Reading the interface of a nanobody against a ferredoxin-type domain

The starting design is a nanobody that sits against a 4Fe-4S ferredoxin-type domain-containing protein from a Marinimicrobia bacterium, using all three CDR loops and part of its framework.

Target sequence: MKKNAEITINEEWCKSCEICVAFCPKKVYEMGRFYPKIVRPEDCTACMLCEKLCPDFAITVTVPDKIEKSQ

Starting nanobody: QVQLQESGGGLVQPGGSLRLSCAASGRTSNVLLDSWFRQAPGKEREFVAVASRRLGQTFYADSVQGRFTVSRDDAKNTVYLQMNSLKPEDTAVYYCAILLRLGSHEYKLYWGQGTQVTVSA

This is the structural model for those sequences.
Amino acid sequence: MKKNAEITINEEWCKSCEICVAFCPKKVYEMGRFYPKIVRPEDCTACMLCEKLCPDFAITVTVPDKIEKSQ
Amino acid sequence: QVQLQESGGGLVQPGGSLRLSCAASGRTSNVLLDSWFRQAPGKEREFVAVASRRLGQTFYADSVQGRFTVSRDDAKNTVYLQMNSLKPEDTAVYYCAILLRLGSHEYKLYWGQGTQVTVSA
């Protein structure tokens, strides 16, 4: 069984720029009142784009059970 | 305020190439991201390409990887999308989007008005 990537949002650091919402190719996020909501975590491919592009480093994506072999 | 104007769209045969341009006017210091999105009829807008100034790296949607290239000419304040090996599935309105830093921890993503790209036999 493959586990979803683990996504952590630091609410204190997030400045509501909405970059992660706009740039996620799998539309994992929707914007809440002040910071994104993770609405489709199962669709995340761990591309790390949201983590890399966030100007305030508020998002961390971790692949907890990724064995060296990917298909 | 910043305004973005795309150009370079049009009709092209499968396998062809187009180069889109996005000219920015207004105050555009501190550009952080240069990007392109597209929206096909009846579909949601989707990410295509982004260049991060901070990382010095570019990223692409899987569907265009290896065929599209995003770049910027700072002197002209213009963002480009080179599209090669075009397929009918690339038919969409293409939008440029530029992220500017407006202040300490203040950012705004500006969007263009779109340019139509049609790929058909």

Residues are numbered sequentially along each chain, not by an antibody scheme. The binder's Leu33, Ser35, Phe37, Phe47, Val50, Phe59, Leu99 and Leu109 cover a hydrophobic helical patch formed by the target's Ile19, Ala22, Phe23, Leu49 and Leu53. CDR3 also reaches the target's loop residues Lys15, Cys17, Pro55 and Asp56.

All structures and binding effects here are predictions from computer-built interfaces, not measurements. Each candidate is compared with the template, meaning the best design so far, which changes only when a candidate beats it.

The first candidate has aspartate in place of Ser35 in CDR1, and it comes out behind in the prediction. Serine lies against the target's Phe23, while the mutant has no reliable pose. Burying a charge beside an aromatic ring is probably costly.

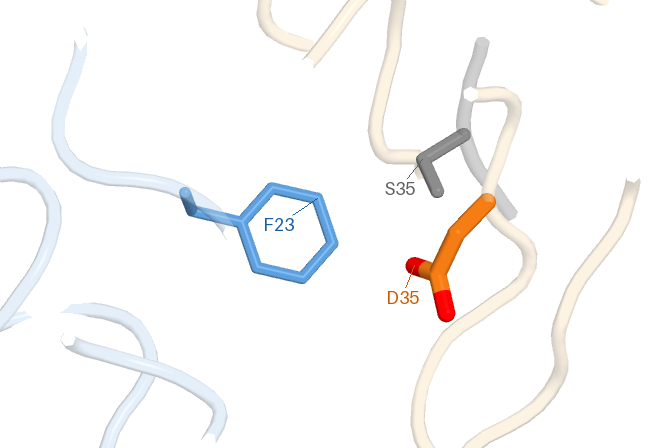
Aspartate in place of Ser35 near the target's Phe23, with the old side chain gray, the new one orange and target residues blue. Here and below, any dashes link polar atoms that lie close in one sampled model; the description keeps to bonds found in a majority of the models.

With leucine in place of Ser29, also in CDR1, the prediction stays about level. Neither side chain keeps a lasting contact with the target, so the added hydrophobic surface seems to have nothing to cover.

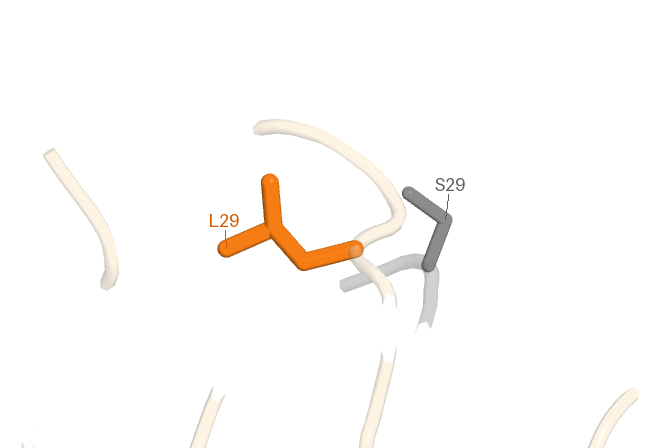
Leucine in place of Ser29, with no target residue close enough to draw.

Valine in place of Phe59, together with lysine in place of Leu109, comes out far behind. The phenylalanine spans the target's Leu49, Lys52 and Leu53, and the leucine covers its Ile19 and Phe23. The mutant cannot be placed with confidence. Lost bulk or a charge on the oily patch could each be responsible.

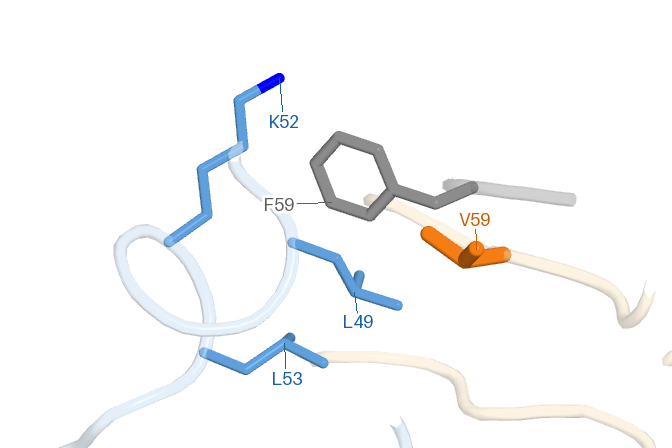
Valine in place of Phe59, with the target's Leu49, Lys52 and Leu53.

Isoleucine in place of Leu55 and valine in place of Leu109 leave the next candidate behind. Isoleucine keeps the contact with the target's Lys52, but the shorter valine loses the target's Phe23 and only grazes its Ile19. That suggests position 109 needs reach, although neither mutation is tested alone.

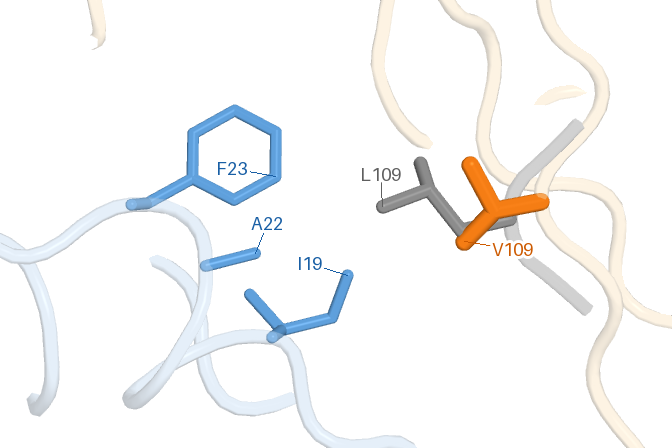
Valine in place of Leu109, with the target's Ile19, Ala22 and Phe23.

Lysine in place of Leu99, plus tryptophan in place of Tyr107, falls far behind in the prediction. In the template, leucine touches the target's Ile19, while tyrosine rests against its Cys17 and Pro55 and hydrogen bonds to its Asp56. No trustworthy pose emerges, so a buried charge and an oversized ring both remain suspects.

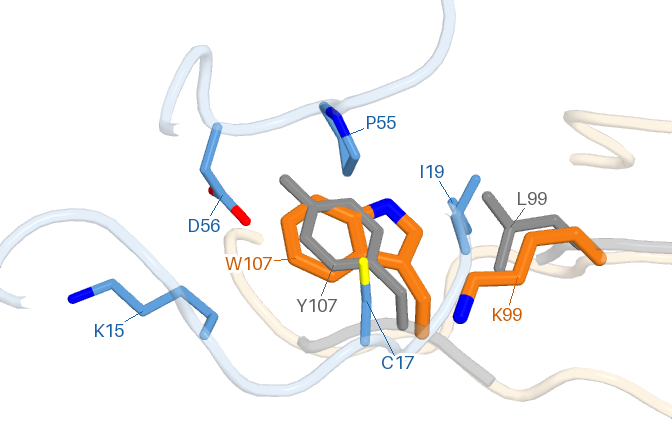
Tryptophan in place of Tyr107 and lysine in place of Leu99, with the target's Lys15, Cys17, Ile19, Pro55 and Asp56.

Phenylalanine in place of both Tyr107 and Leu109 comes out ahead. Phe107 gives up the hydrogen bond to the target's Asp56 and lies against its Lys15, Cys17 and Pro55, while Phe109 covers its Ala22 and Phe23. The binder's His105 also releases Asp56, which now forms a salt bridge with the binder's Arg101. Elsewhere, the binder's Leu32 meets Pro55 and its Arg54 bonds to the backbone of the target's Cys54. The gain may lie in this wider rearrangement, and both mutations enter the template.

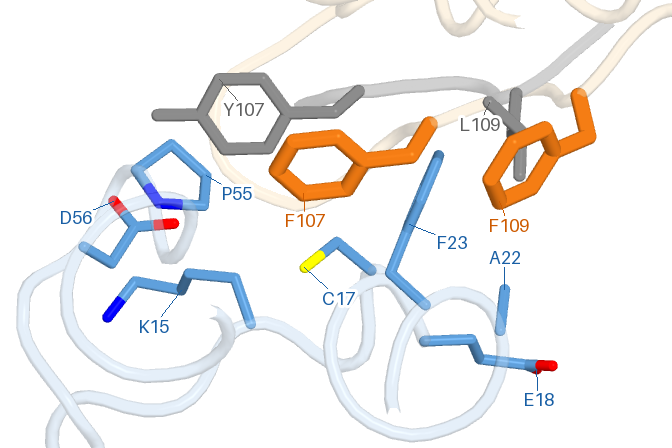
Phenylalanine in place of Tyr107 and Leu109, with the target's Lys15, Cys17, Glu18, Ala22, Phe23, Pro55 and Asp56.

Tyrosine in place of Arg54 in CDR2 ends up behind. Arginine hydrogen bonds to the backbone of the target's Lys52 and Cys54 and leans on its Phe57. Tyrosine bonds to the backbone of the target's Leu53 instead and touches its Pro55, which the binder's Leu32 and Phe107 lose. Arginine's long, branched donor group probably suits these backbone carbonyls better.

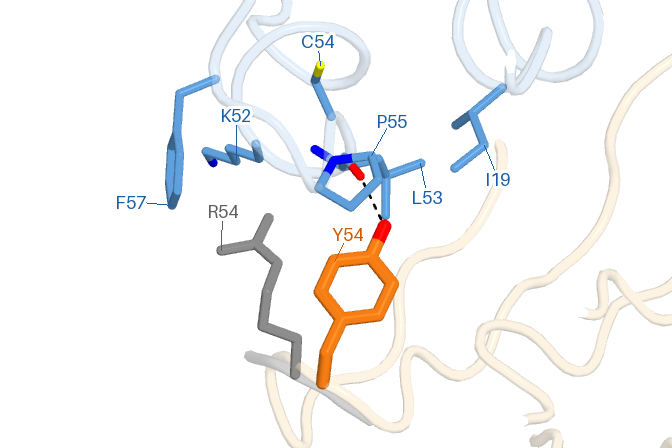
Tyrosine in place of Arg54, with the target's Ile19, Lys52, Leu53, Cys54, Pro55 and Phe57.

A candidate with glutamine in place of Leu100 and isoleucine in place of Ser104 comes out ahead in the prediction. Position 100 makes no persistent target contact either way. Isoleucine settles against the target's Lys15, which serine only brushes, plausibly using the lysine's hydrocarbon stem. The binder's Val50 gains contact with the target's Leu53, while Phe107 loses the target's Pro55. Both mutations are carried forward, with their shares unresolved.

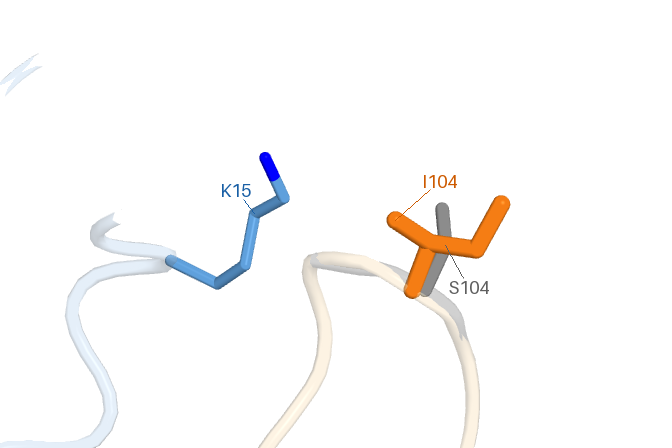
Isoleucine in place of Ser104, beside the target's Lys15.

Valine in place of Phe59, now paired with tyrosine in place of Arg101, lands far behind. The mutations remove the ring over the target's Leu49, Lys52 and Leu53 and the charge facing its Asp56, and no dependable pose results. Both candidates with Val59 fare badly, but each carries another change.

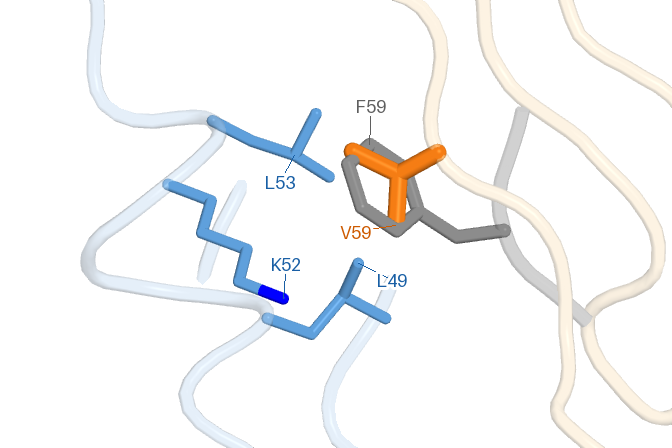
Valine in place of Phe59, shown against the target's Leu49, Lys52 and Leu53.

Alanine in place of Ile104 with valine in place of His105 comes out behind. Both original residues touch the target's Lys15. Valine still does, but alanine hardly reaches it, consistent with a benefit from a larger aliphatic group at 104.

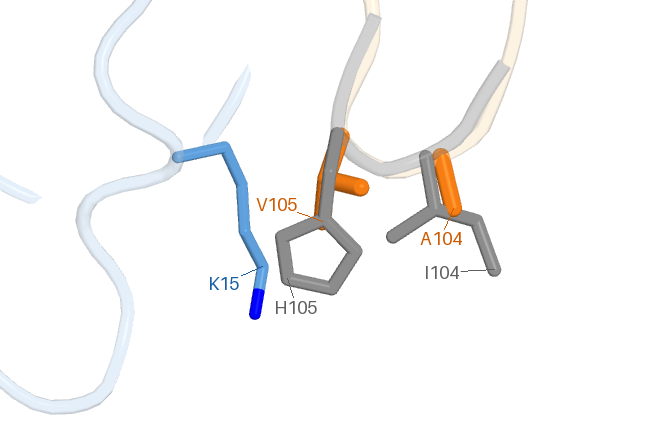
Valine in place of His105 and alanine in place of Ile104, beside the target's Lys15.

The prediction puts methionine in place of Arg54, combined with alanine in place of Leu55, behind the template. Methionine touches the target's Pro55 but cannot supply arginine's hydrogen bonds, and alanine keeps little of leucine's contact with the target's Lys52. Either loss could matter.

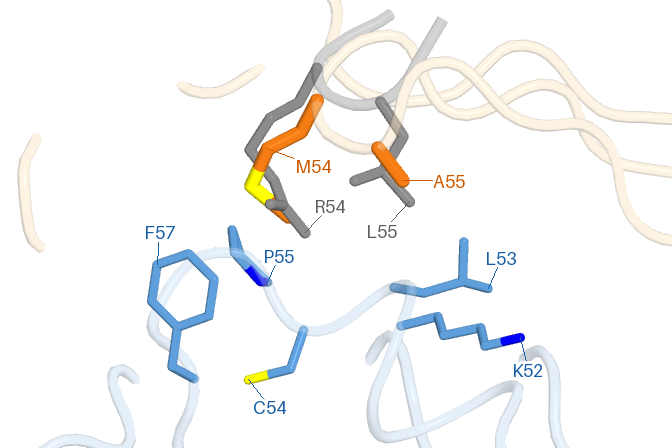
Methionine in place of Arg54 and alanine in place of Leu55, with the target's Lys52, Leu53, Cys54, Pro55 and Phe57.

Phenylalanine in place of Leu55 and valine in place of Leu99 finish roughly even with the template. Valine touches the target's Phe23 as well as its Ile19, but Phe55 loses hold of the target's Lys52, and the binder's Arg54 loses its bond to that residue's backbone. Gains and losses may cancel, and neither mutation is kept.

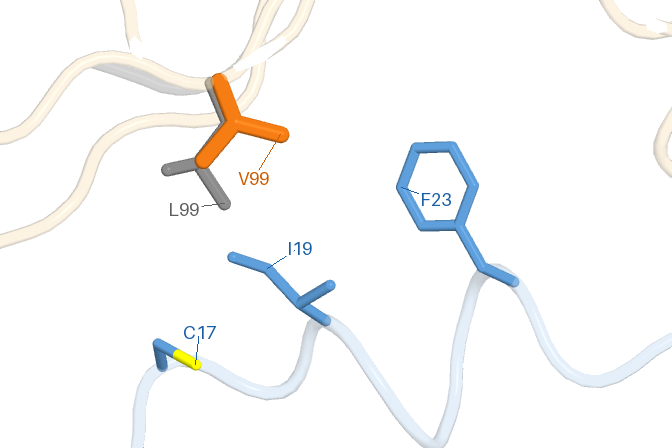
Valine in place of Leu99, with the target's Cys17, Ile19 and Phe23.

With methionine in place of Leu99 and glycine in place of Arg101, the candidate comes out far behind. Methionine keeps the target's Ile19 and adds its Pro55, but glycine abandons the salt bridge to its Asp56. The binder's His105 bonds to Asp56 again, while Leu32, Arg54 and Ile104 each lose contact. Glycine's flexibility may also unsettle the loop.

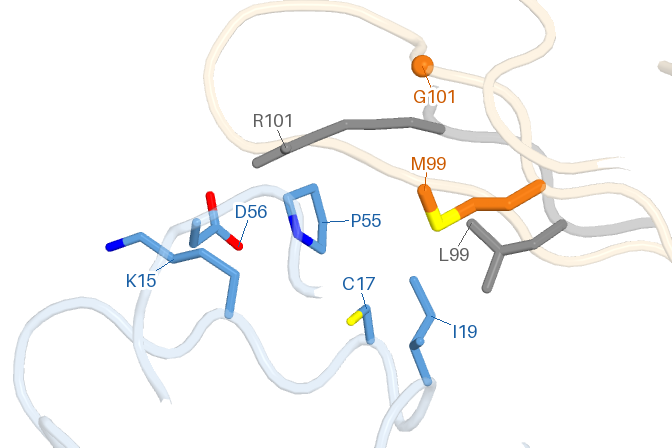
Methionine in place of Leu99 and glycine in place of Arg101, with the target's Lys15, Cys17, Ile19, Pro55 and Asp56.

Phenylalanine in place of both Ser35 and Val50 is far behind in the prediction. These small residues both meet the target's Phe23, and valine also meets its Leu53. The mutant has no convincing pose, probably because the added rings crowd space that the target needs.

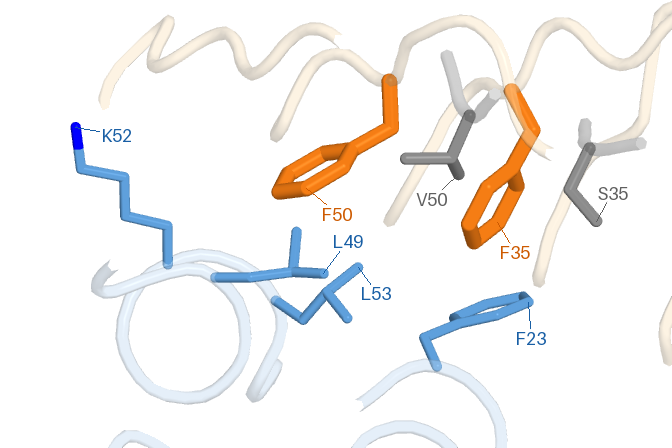
Phenylalanine in place of Val50 and Ser35, with the target's Phe23, Leu49, Lys52 and Leu53.

Valine in place of Leu99, on its own, comes out ahead and joins the template. It again adds the target's Phe23 to the contact with Ile19. The binder's Phe109 shifts from Phe23 toward the target's Glu18 and Ile19, and Phe107 regains the target's Pro55. The compact side chain seems to let these rings fit better, and the result implies that Phe55 offset its benefit earlier.

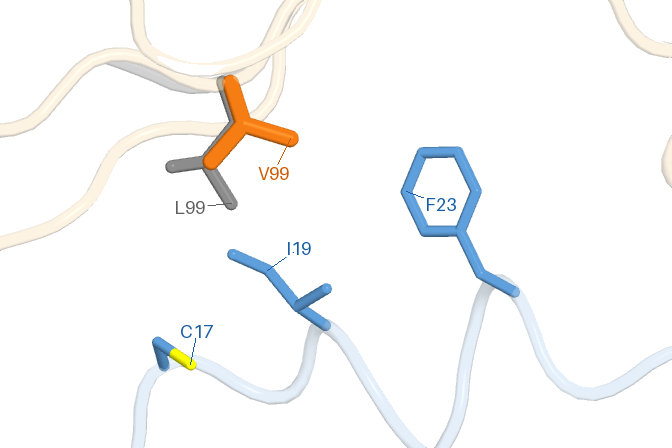
Valine in place of Leu99 as a single mutation, with the target's Cys17, Ile19 and Phe23.

Tyrosine in place of Leu32 in CDR1 falls behind. It keeps the target's Pro55, adds its Ile19 and hydrogen bonds to the backbone of its Leu53. However, the binder's Arg101 loses its salt bridge, Arg54 its bond to the target's Cys54, and Val50 its contact with Leu53. The larger residue apparently disrupts more than it adds.

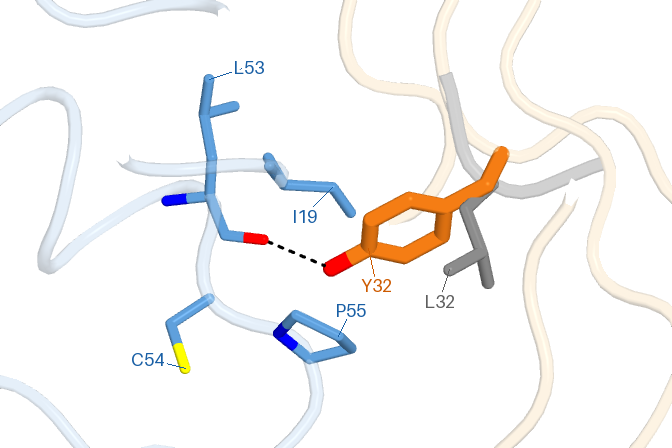
Tyrosine in place of Leu32, with the target's Ile19, Leu53, Cys54 and Pro55.

Histidine in place of Arg101 comes out behind in the prediction. Shorter and mostly uncharged, it makes no steady contact where arginine pairs with the target's Asp56, and the binder's Phe107 loses the target's Lys15. This single mutation supports the value of the salt bridge.

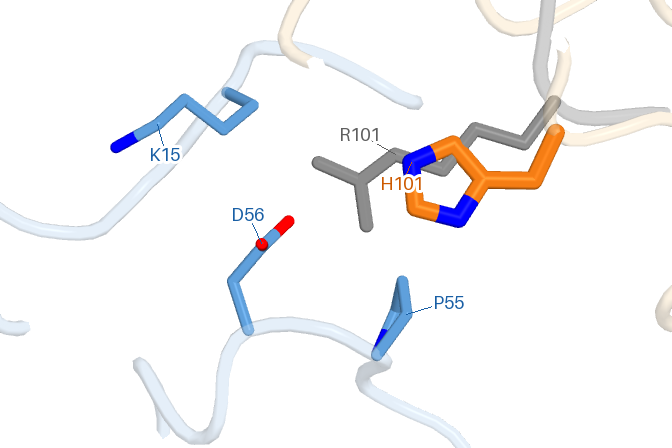
Histidine in place of Arg101, with the target's Lys15, Pro55 and Asp56.

Tyrosine in place of Val99 drops the candidate far behind. It keeps the target's Ile19 and bonds to the backbone of its Cys17, but loses its Phe23. The binder's Phe109 also comes away from the target's Glu18 and Ile19, suggesting that the two rings compete for room.

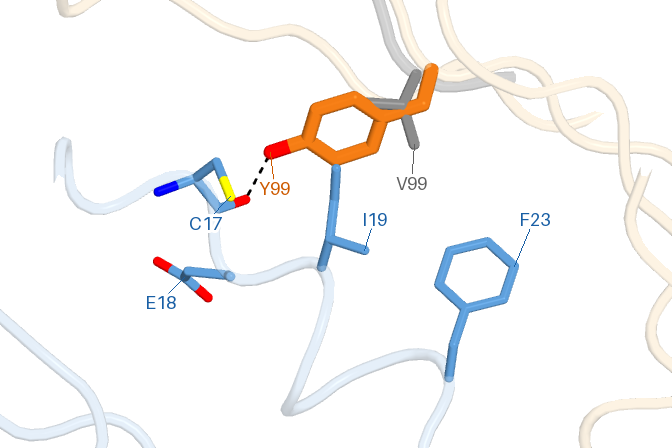
Tyrosine in place of Val99, with the target's Cys17, Glu18, Ile19 and Phe23.

Proline in place of Val99 and phenylalanine in place of Ile104 together come out far behind. Proline retains only the target's Ile19, and the new ring scarcely meets its Lys15. The binder's Phe109 regains the target's Phe23, but Glu44 and Val50 lose contacts. Proline may distort the base of CDR3, though the two effects cannot be separated.

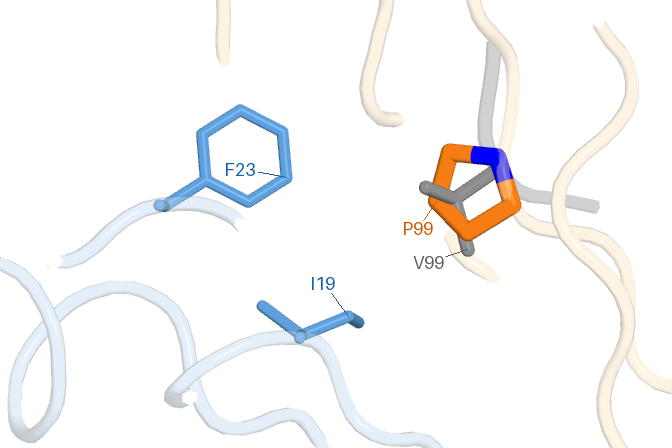
Proline in place of Val99, with the target's Ile19 and Phe23.

The best design overall carries Val99, Gln100, Ile104, Phe107 and Phe109, all in CDR3. It comes out far ahead of the start in the prediction, with a confidently modelled interface.

Final nanobody: QVQLQESGGGLVQPGGSLRLSCAASGRTSNVLLDSWFRQAPGKEREFVAVASRRLGQTFYADSVQGRFTVSRDDAKNTVYLQMNSLKPEDTAVYYCAIVQRLGIHEFKFYWGQGTQVTVSA

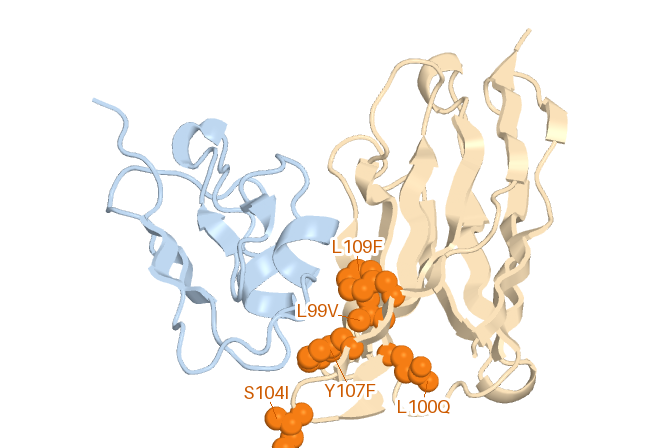
The final complex, with the target pale blue, the binder pale orange and side chains that differ from the start as orange spheres.

For this target, the predictions favor closely fitted, uncharged cover over its Ile19, Ala22 and Phe23. On the binder, that means small residues at 35 and 50 and compact valine at 99, surrounded by Leu33, Phe37, Phe47 and Phe109. Phe59 and Leu55 cover the target's Lys52 region, Leu32 and Phe107 its Pro55, and Ile104 and His105 its Lys15, although much of that evidence comes from paired mutations.

The favored polar contacts are the binder's Arg54 with the backbone of the target's Lys52 and Cys54, and its Arg101 with the target's Asp56. Framework Glu44 and Arg45 engage the target's Lys27 but are never varied. The predictions argue against charges on the hydrophobic patch, aromatic bulk at 32, 99 or the 35 and 50 pair, smaller side chains at 59, 104 or 109, and new hydrogen bonds that come at the expense of the neighbors' contacts.